User: The target is a two-component system response regulator from Stenotrophomonas, possibly only one domain of it. The binder is an antibody Fv, and residues are numbered sequentially along each chain.
Target sequence: MSTPIRVLLVEDQEDLRELLADVIQGAGAEVRTAETANAAMALLREGYRCDVLFSDIHMPGTLSGADLASYVQRTLPEATVILASGHPRFQLAPLPAGTLFLQKPFRLNQFMELIQPRA
Starting heavy and light chains: VH: DVKLVESGGGLVKPGGSLKLSCAASGFTFSKYAMSWVRQTPEKRLEWVAIISYDGSKKYYSDSVKGRFTISRDNAKNTLYLQMSSLKSEDTAMYYCTRMLMLGRLILAMDYWGQGTSVTVSS VL: DIQMTQSPASLSASVGETVTITCRASGNIKLRLAWYQQKQGKSPQLLVYNTLFMSDGVPSRFSGSGSGTQYSLKINSLQPEDFGSYYCQHLYNYPWTFGGGTKLEIK

A model of the two together, with the target as the first chain:
Amino acid sequence: MSTPIRVLLVEDQEDLRELLADVIQGAGAEVRTAETANAAMALLREGYRCDVLFSDIHMPGTLSGADLASYVQRTLPEATVILASGHPRFQLAPLPAGTLFLQKPFRLNQFMELIQPRA
Amino acid sequence: DVKLVESGGGLVKPGGSLKLSCAASGFTFSKYAMSWVRQTPEKRLEWVAIISYDGSKKYYSDSVKGRFTISRDNAKNTLYLQMSSLKSEDTAMYYCTRMLMLGRLILAMDYWGQGTSVTVSS
Amino acid sequence: DIQMTQSPASLSASVGETVTITCRASGNIKLRLAWYQQKQGKSPQLLVYNTLFMSDGVPSRFSGSGSGTQYSLKINSLQPEDFGSYYCQHLYNYPWTFGGGTKLEIK
Repeated sequence: MSTPIRVLLVEDQEDLRELLADVIQGAGAEVRTAETANAAMALLREGYRCDVLFSDIHMPGTLSGADLASYVQRTLPEATVILASGHPRFQLAPLPAGTLFLQKPFRLNQFMELIQPRA
Repeated sequence: DVKLVESGGGLVKPGGSLKLSCAASGFTFSKYAMSWVRQTPEKRLEWVAIISYDGSKKYYSDSVKGRFTISRDNAKNTLYLQMSSLKSEDTAMYYCTRMLMLGRLILAMDYWGQGTSVTVSS
Repeated sequence: DIQMTQSPASLSASVGETVTITCRASGNIKLRLAWYQQKQGKSPQLLVYNTLFMSDGVPSRFSGSGSGTQYSLKINSLQPEDFGSYYCQHLYNYPWTFGGGTKLEIK
């Protein structure tokens, strides 16, 4: 029995967080959610390990999605890190090296291709 | 390529019956929920009915409940709509639709056939 | 039942313009909204589902937005092939109702 991919989903808008969680679960992945980068960081520091981090860049609190990305890349180097924004990448500050970017709105196939294990 | 082809439409008097068919190809039919949607002469779209991938669950709009029956034959890749007690309000172009699915989640109607015309008139 | 009120009913615009079509739901539909395009004499085609996701093959000049009861479809830099009718539909609960449509015509 294969272990499902574990996704940490970080999204501050409740309806969107629930929608994306449903999509991830519908694709056969396990999902853990957080409302802020600070809450997500607490989960990671308490020992939660993810295969994929999917996070908005800008959220309420003292930490950003970029801060999460840097932490995960250092502590879980095999994890895929995906940062999302409603703004195009050229309008954003440089993202941590090795992160994947997904502009909203996006296609479900784009999202699913990013979260699948690499062969 | 996904293809949906409706047939069985025509002119019928009020109180009459018709059976619509939709031939599906280009995908694994038995993995998808399927639906009927109709477009009135005024160009309004109305959802009619849905059937689960295995045929075990069926739901109808109130306007057709008790008069229409949705069914499917997965061995023949065919969706059906049996229409009875037809009214002038049932006059429309009837479309077969495939539901966009993620697992068991239904998200939208991603493919539509060309439609088959039903006219209910004295 | 949740009713969908779509506006405007018709719209004239020139190639290259940006247009926005709106739908209002009579109750919260939790982002469960799809947009369809119907060209003259053809069946509808899916553009956007769950408010935010674009169907395969849909150009990036189309985008959806909204939450709660207010939703929009935006078309940037209109092209000749974009003229036709547009419909929203909620898929939150049964029955799945459609908006009344917006006919987009060339000016």
Where does this antibody sit?

Model: It sits on two helical stretches of the target, Asp15 to Ala27 and Leu108 to Met112, and on the loop between them in space, Pro105 to Arg107. The site mixes a greasy surface (Leu16, Leu19, Val23, Leu108) with acidic residues (Asp15, Glu18, Asp22) and one basic residue, Arg107. The antibody reaches it through heavy CDR-H3 and light CDR-L1 and CDR-L2. Structures and rankings here are all computed, not measured, and may be mistaken.

User: Round 1 changes three light-chain residues in or beside CDR-L2: Asn50Leu, Phe53Tyr and Ser55Tyr. How does that fare?

Model: The triple mutation ranks worse, so the parent sequence stays as it is. In the parent, light Asn50 lies against target Leu19, light Phe53 covers Val23, Phe106 and Leu108, and the backbone of light Ser55 hydrogen-bonds to Arg107. The variant's placement is too uncertain to read new contacts from, so the contacts cannot say which change hurts.

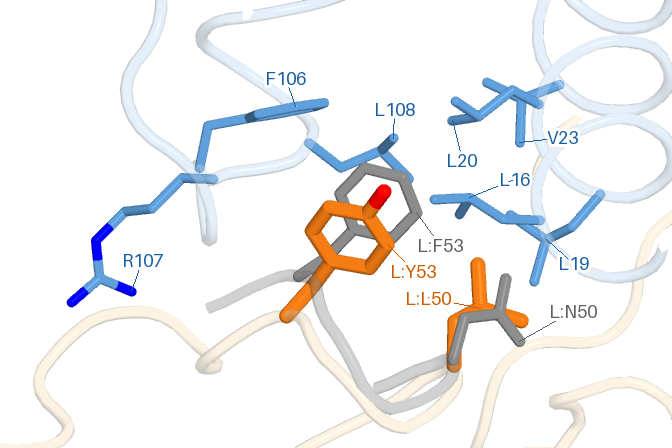
Light Phe53Tyr and Asn50Leu near target Leu19, Val23, Phe106 and Leu108, with old side chains gray, new ones orange and target residues blue. Here and below, any dashes link polar atoms that lie close in one sampled model; the text goes by what most predictions agree on, which may be fewer bonds.

User: Round 2 combines heavy Leu107Phe in CDR-H3 with light Leu52Val and Met54Val in CDR-L2. What happens?

Model: This set is strongly favored by the calculation and becomes the new parent sequence. Heavy Leu107 has no steady contact with the target, whereas Phe107 grazes Val23 and Leu108. Light Val52 still rests on Leu16, as Leu52 does. Light Val54 keeps the backbone hydrogen bond with Phe106 and the contact with Arg107, and adds Pro105. Light Arg32 loses its contact with Leu19. The added apolar contacts may help, but the three changes arrive together and cannot be ranked individually.

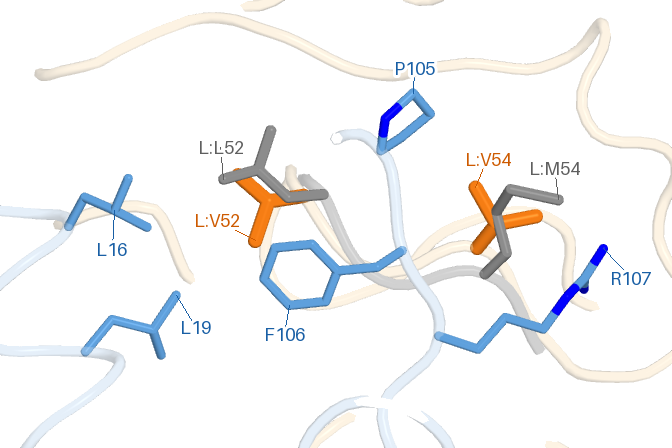
Light Met54Val and Leu52Val beside target Leu16, Pro105, Phe106 and Arg107.

User: Round 3 tries heavy Leu105Ile in CDR-H3, light Arg32Tyr in CDR-L1 and light Val52Leu in CDR-L2. Is that an improvement?

Model: No, it ranks far worse, and the parent sequence is kept. Heavy Ile105 still touches Asp22, and light Leu52 still covers Leu16. Light Arg32, however, forms a salt bridge with Asp22, while Tyr32 only skims Leu19 and Asp22. Light Val54 also loses Pro105 and its backbone hydrogen bond with Phe106. Losing a positive charge opposite an acid is a plausible cause, though not an isolated one.

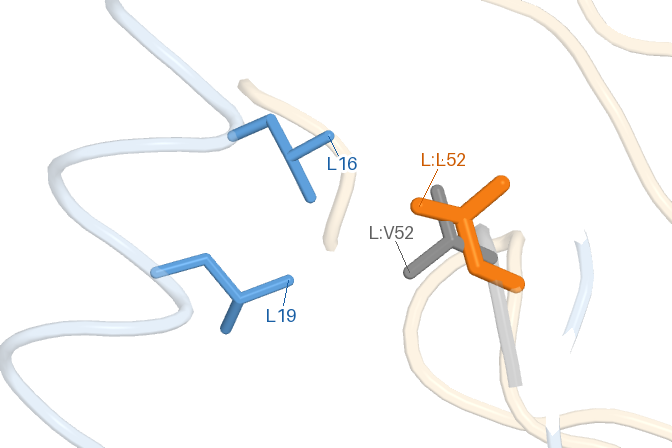
Light Val52Leu against target Leu16 and Leu19.

User: Round 4 stays in CDR-H3 with three heavy mutations: Leu102Pro, Leu105Ile and Met109Phe. What does the prediction say?

Model: The trio is disfavored by the calculation, and the parent sequence stands. Heavy Leu102 touches Val23 and Gly26; Pro102 touches Leu108 instead. Ile105 keeps Asp22 and adds Leu19 and a backbone hydrogen bond to Asp22. Residue 109 has no steady target contact either way. Elsewhere, light Lys30 loses its salt bridge with Glu18, light Arg32 loses the one with Asp22, and light Phe53 trades Arg107 for Leu20. The lost charge pairs may outweigh the gains.

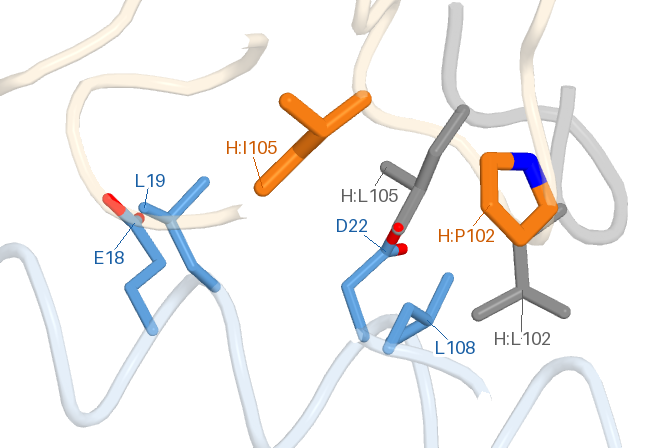
Heavy Leu105Ile and Leu102Pro near target Leu19, Asp22 and Leu108, with the old binder laid onto the new pose.

User: Round 5 pairs heavy Leu105Pro in CDR-H3 with light Leu31Thr in CDR-L1. Does the pair hold up?

Model: It is predicted to be severely damaging, so nothing carries forward. In the parent, heavy Leu105 sits on Asp22, and light Leu31 spans Asp15, Leu16 and Leu19. No dependable placement emerges for the variant, so its contacts cannot be compared. Threonine is smaller and more polar than leucine, which may suit the two target leucines poorly, but the proline could equally be at fault.

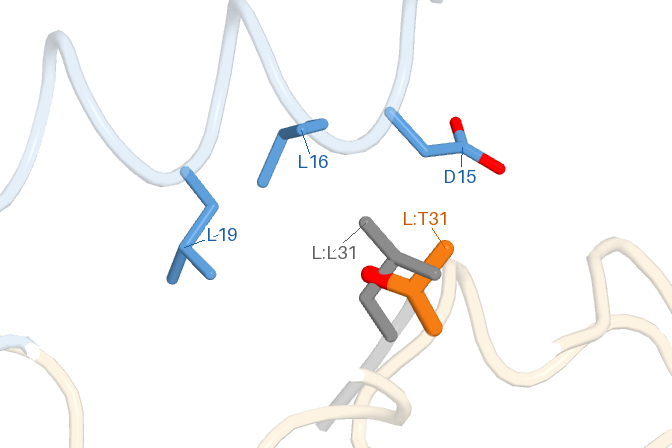
Light Leu31Thr facing target Asp15, Leu16 and Leu19.

User: Round 6 makes two light-chain mutations, Tyr49Phe in the framework and Asn50Ser at the start of CDR-L2. Better or worse?

Model: The pair ranks better and forms the new parent sequence. Both positions keep their partners: Phe49 lies on Leu108 and Ser50 on Leu19. Heavy Leu102 gains Met112, and heavy Phe107 now sits firmly on Val23. Phenylalanine lacks tyrosine's polar hydroxyl, which may suit Leu108, but the separate contribution of Ser50 is unknown.

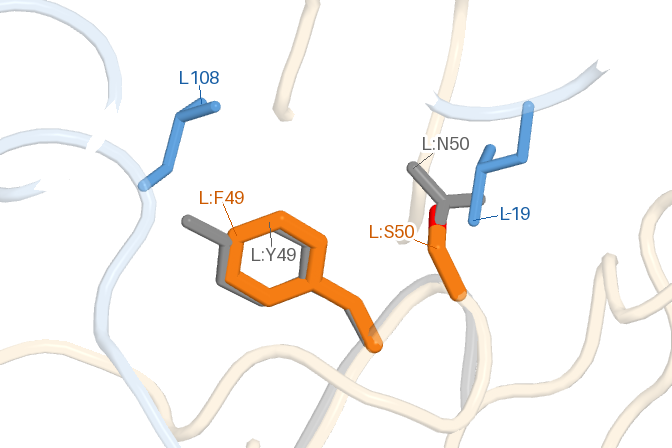
Light Asn50Ser and Tyr49Phe beside target Leu19 and Leu108.

User: Round 7 is a single mutation in CDR-L1, light Lys30Arg. Does it matter?

Model: It is predicted to be tolerated, ranking about level, and the parent sequence keeps Lys30. Lysine touches Asp15 and forms a salt bridge with Glu18. Arginine does both and adds a salt bridge with Asp15, while heavy Leu102 loses Met112. The likely reason for the small effect is that both side chains carry the positive charge this acidic patch can use.

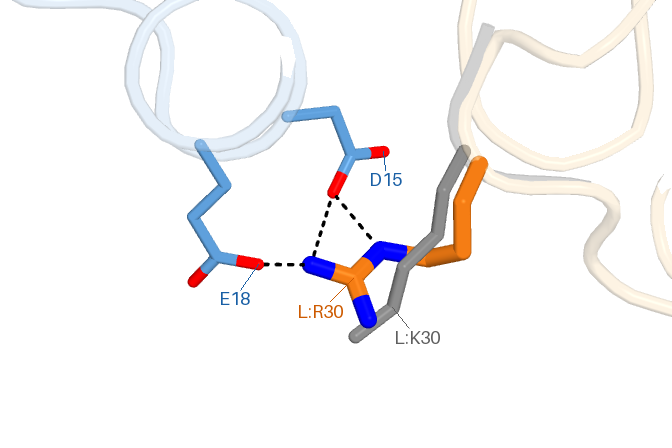
Light Lys30Arg near target Asp15 and Glu18.

User: Round 8 is also a single mutation, heavy Gly103Ala in CDR-H3. What does one methyl group do?

Model: It is predicted to be advantageous, and Ala103 joins the parent sequence. Glycine only brushes Gly26, while alanine makes a fuller contact there. Light Val52 also gains a backbone hydrogen bond with Phe106. The small apolar methyl probably adds useful contact, and with no other mutation present, the gain belongs to this one.

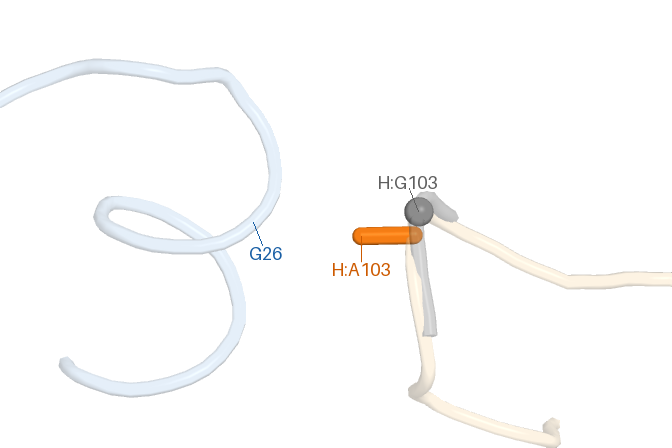
Heavy Gly103Ala against target Gly26.

User: Round 9 changes light Arg32Met in CDR-L1 and light Val54Ser in CDR-L2. How do they do together?

Model: Together they rank far worse, leaving the parent sequence unchanged. Arg32 gives up its salt bridge with Asp22, and Met32 merely skims Leu19. Ser54 keeps the backbone hydrogen bond with Phe106 but loses Pro105. Methionine cannot replace arginine's charge, which probably contributes, though the share due to Ser54 is unresolved.

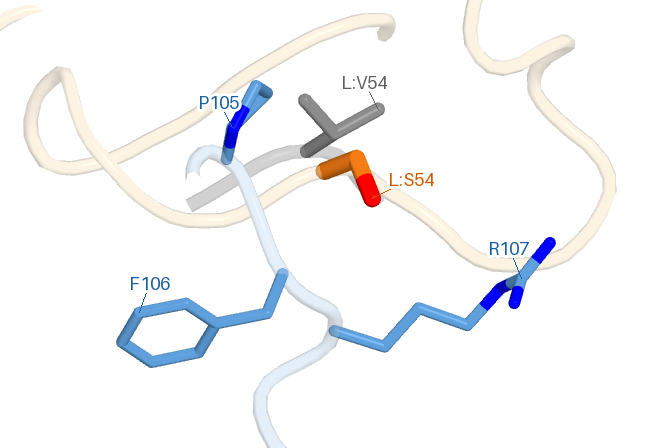
Light Val54Ser near target Pro105, Phe106 and Arg107.

User: Round 10 returns to heavy Leu105Ile, now with light Asn28Gly in CDR-L1. Any change?

Model: Hardly any: the pair is predicted to be tolerated, and the parent sequence is retained. Ile105 holds Asp22 and Val23 just as Leu105 does. Asn28 only grazes Asp15, and Gly28 has no steady contact. Isoleucine matches leucine in size and apolar character, which may explain the near-neutral result.

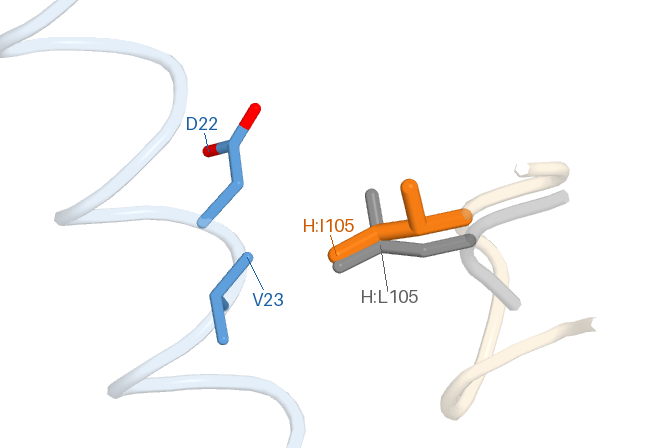
Heavy Leu105Ile beside target Asp22 and Val23.

User: Round 11 enlarges two light-chain side chains, Leu31Phe in CDR-L1 and Val54Leu in CDR-L2. Does the extra size pay?

Model: The calculation strongly disfavors this pair, so the parent sequence remains. Phe31 still reaches Asp15, Leu16 and Leu19. Leu54 keeps the backbone hydrogen bond with Phe106 but swaps Pro105 for Arg107. Around them, light Val52 loses both Leu16 and its backbone bond with Phe106, and light Ser63 loses Pro105, while light Phe53 gains Leu20. The bulk may disturb neighboring contacts, but which residue is responsible stays open.

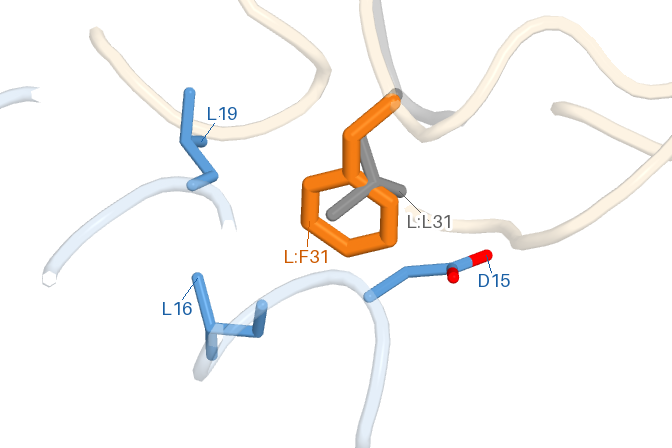
Light Leu31Phe facing target Asp15, Leu16 and Leu19.

User: Round 12 puts back heavy Ala103Gly and light Ser50Asn, and adds light Val54Met. Where does that land?

Model: It ranks worse than the parent sequence, which stays in place. Gly103 again barely meets Gly26, and Asn50 still lies on Leu19. Met54 keeps Pro105 and the Phe106 backbone bond and adds Arg107. Light Phe53 gains Leu20, while heavy Leu105 loses Val23. Losing alanine's methyl fits round 8, but the other two changes may also contribute.

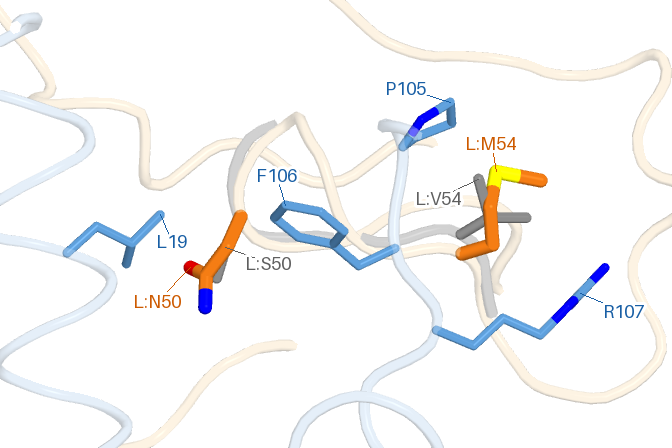
Light Val54Met and Ser50Asn near target Leu19, Pro105, Phe106 and Arg107.

User: Round 13 joins heavy Leu102Ile in CDR-H3 to light Phe49Leu in the framework. Are these swaps harmless?

Model: No, they are predicted to be damaging, and the parent sequence is kept. Ile102 holds Gly26 and Met112 but exchanges Val23 for Leu108. Leu49 has only a faint contact with Leu108, where Phe49 sits firmly. Light Lys30 loses its Glu18 salt bridge, despite new contacts from heavy Phe107 to Leu19 and light Phe53 to Leu20. Losing the aromatic ring at 49 may matter, but the pair is not separated.

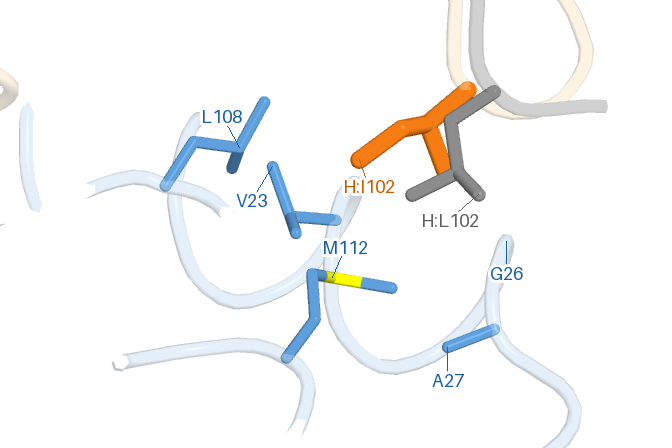
Heavy Leu102Ile near target Val23, Gly26, Leu108 and Met112.

User: Round 14 combines heavy Leu102Phe with light Leu31Glu and Val54Phe. What is the verdict?

Model: This combination ranks far worse, and the parent sequence does not change. The parent contacts at stake are Leu102 on Val23, Gly26 and Met112; Leu31 on Asp15, Leu16 and Leu19; and Val54 on Pro105 and Phe106. The variant's pose is too unsure to show what replaces them. Glu31 would put a negative charge near acidic Asp15, a plausible problem among three untested separately.

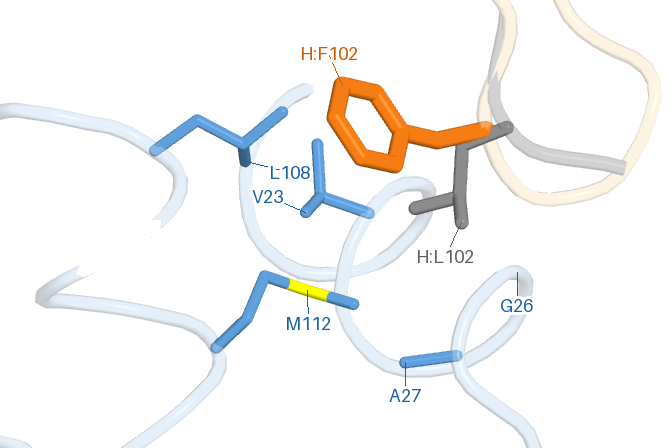
Heavy Leu102Phe near target Val23, Gly26, Leu108 and Met112, with the variant laid onto the earlier design's pose.

User: Round 15 is light Phe53Ile alone, in CDR-L2. Can isoleucine stand in?

Model: It is predicted to be highly damaging, so Phe53 stays. Phenylalanine covers Phe106, Arg107 and Leu108; for isoleucine, no reliable placement is available to compare. Isoleucine is apolar too, so the missing aromatic ring is the likelier issue. Here the loss belongs to a single mutation.

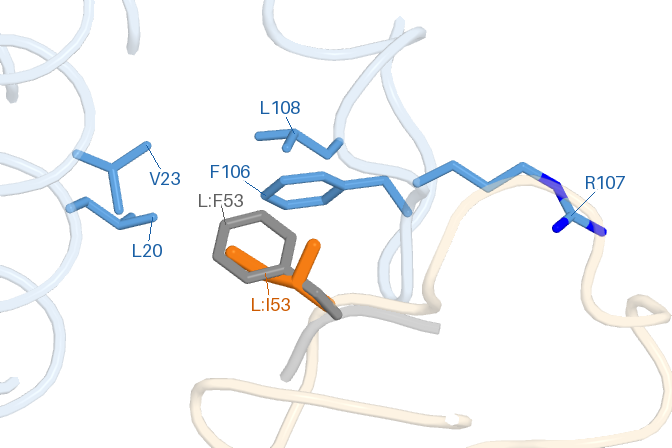
Light Phe53Ile near target Phe106, Arg107 and Leu108.

User: Which design comes out on top, then?

Model: The parent sequence from round 8 does, ranking far better than the start. It carries heavy Gly103Ala and Leu107Phe, plus light Tyr49Phe, Asn50Ser, Leu52Val and Met54Val.
Best heavy and light chains: VH: DVKLVESGGGLVKPGGSLKLSCAASGFTFSKYAMSWVRQTPEKRLEWVAIISYDGSKKYYSDSVKGRFTISRDNAKNTLYLQMSSLKSEDTAMYYCTRMLMLARLIFAMDYWGQGTSVTVSS VL: DIQMTQSPASLSASVGETVTITCRASGNIKLRLAWYQQKQGKSPQLLVFSTVFVSDGVPSRFSGSGSGTQYSLKINSLQPEDFGSYYCQHLYNYPWTFGGGTKLEIK

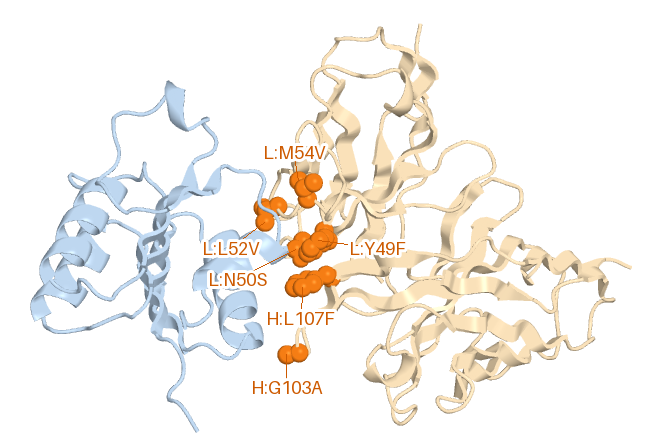
The whole complex, target pale blue and binder pale orange, with side chains that differ from the start as orange spheres.

User: What does this target want from a binder?

Model: The predictions favor apolar side chains over the greasy surface, flanked by positive charge. The clearest single lessons are to keep an aromatic phenylalanine at light 53, over Phe106 and Leu108, and a small alanine at heavy 103, against Gly26. Light 30 needs a positive charge near Asp15 and Glu18, and lysine or arginine serves.

Other preferences are less certain because mutations came together. Light Arg32 looks valuable opposite Asp22, since both uncharged replacements sit in far worse variants. Leucine at light 31 and heavy 102 is the safest choice, as every replacement tried there falls in a losing set. Heavy 105 appears to accept leucine or isoleucine, while proline is suspect. Phenylalanine at heavy 107 and light 49, serine at light 50, and valine at light 52 and 54 all belong to favored combinations. The things to avoid are giving up positive charge beside the acids, placing negative charge there, and assuming that a bigger side chain, or one that keeps its contacts, will rank better.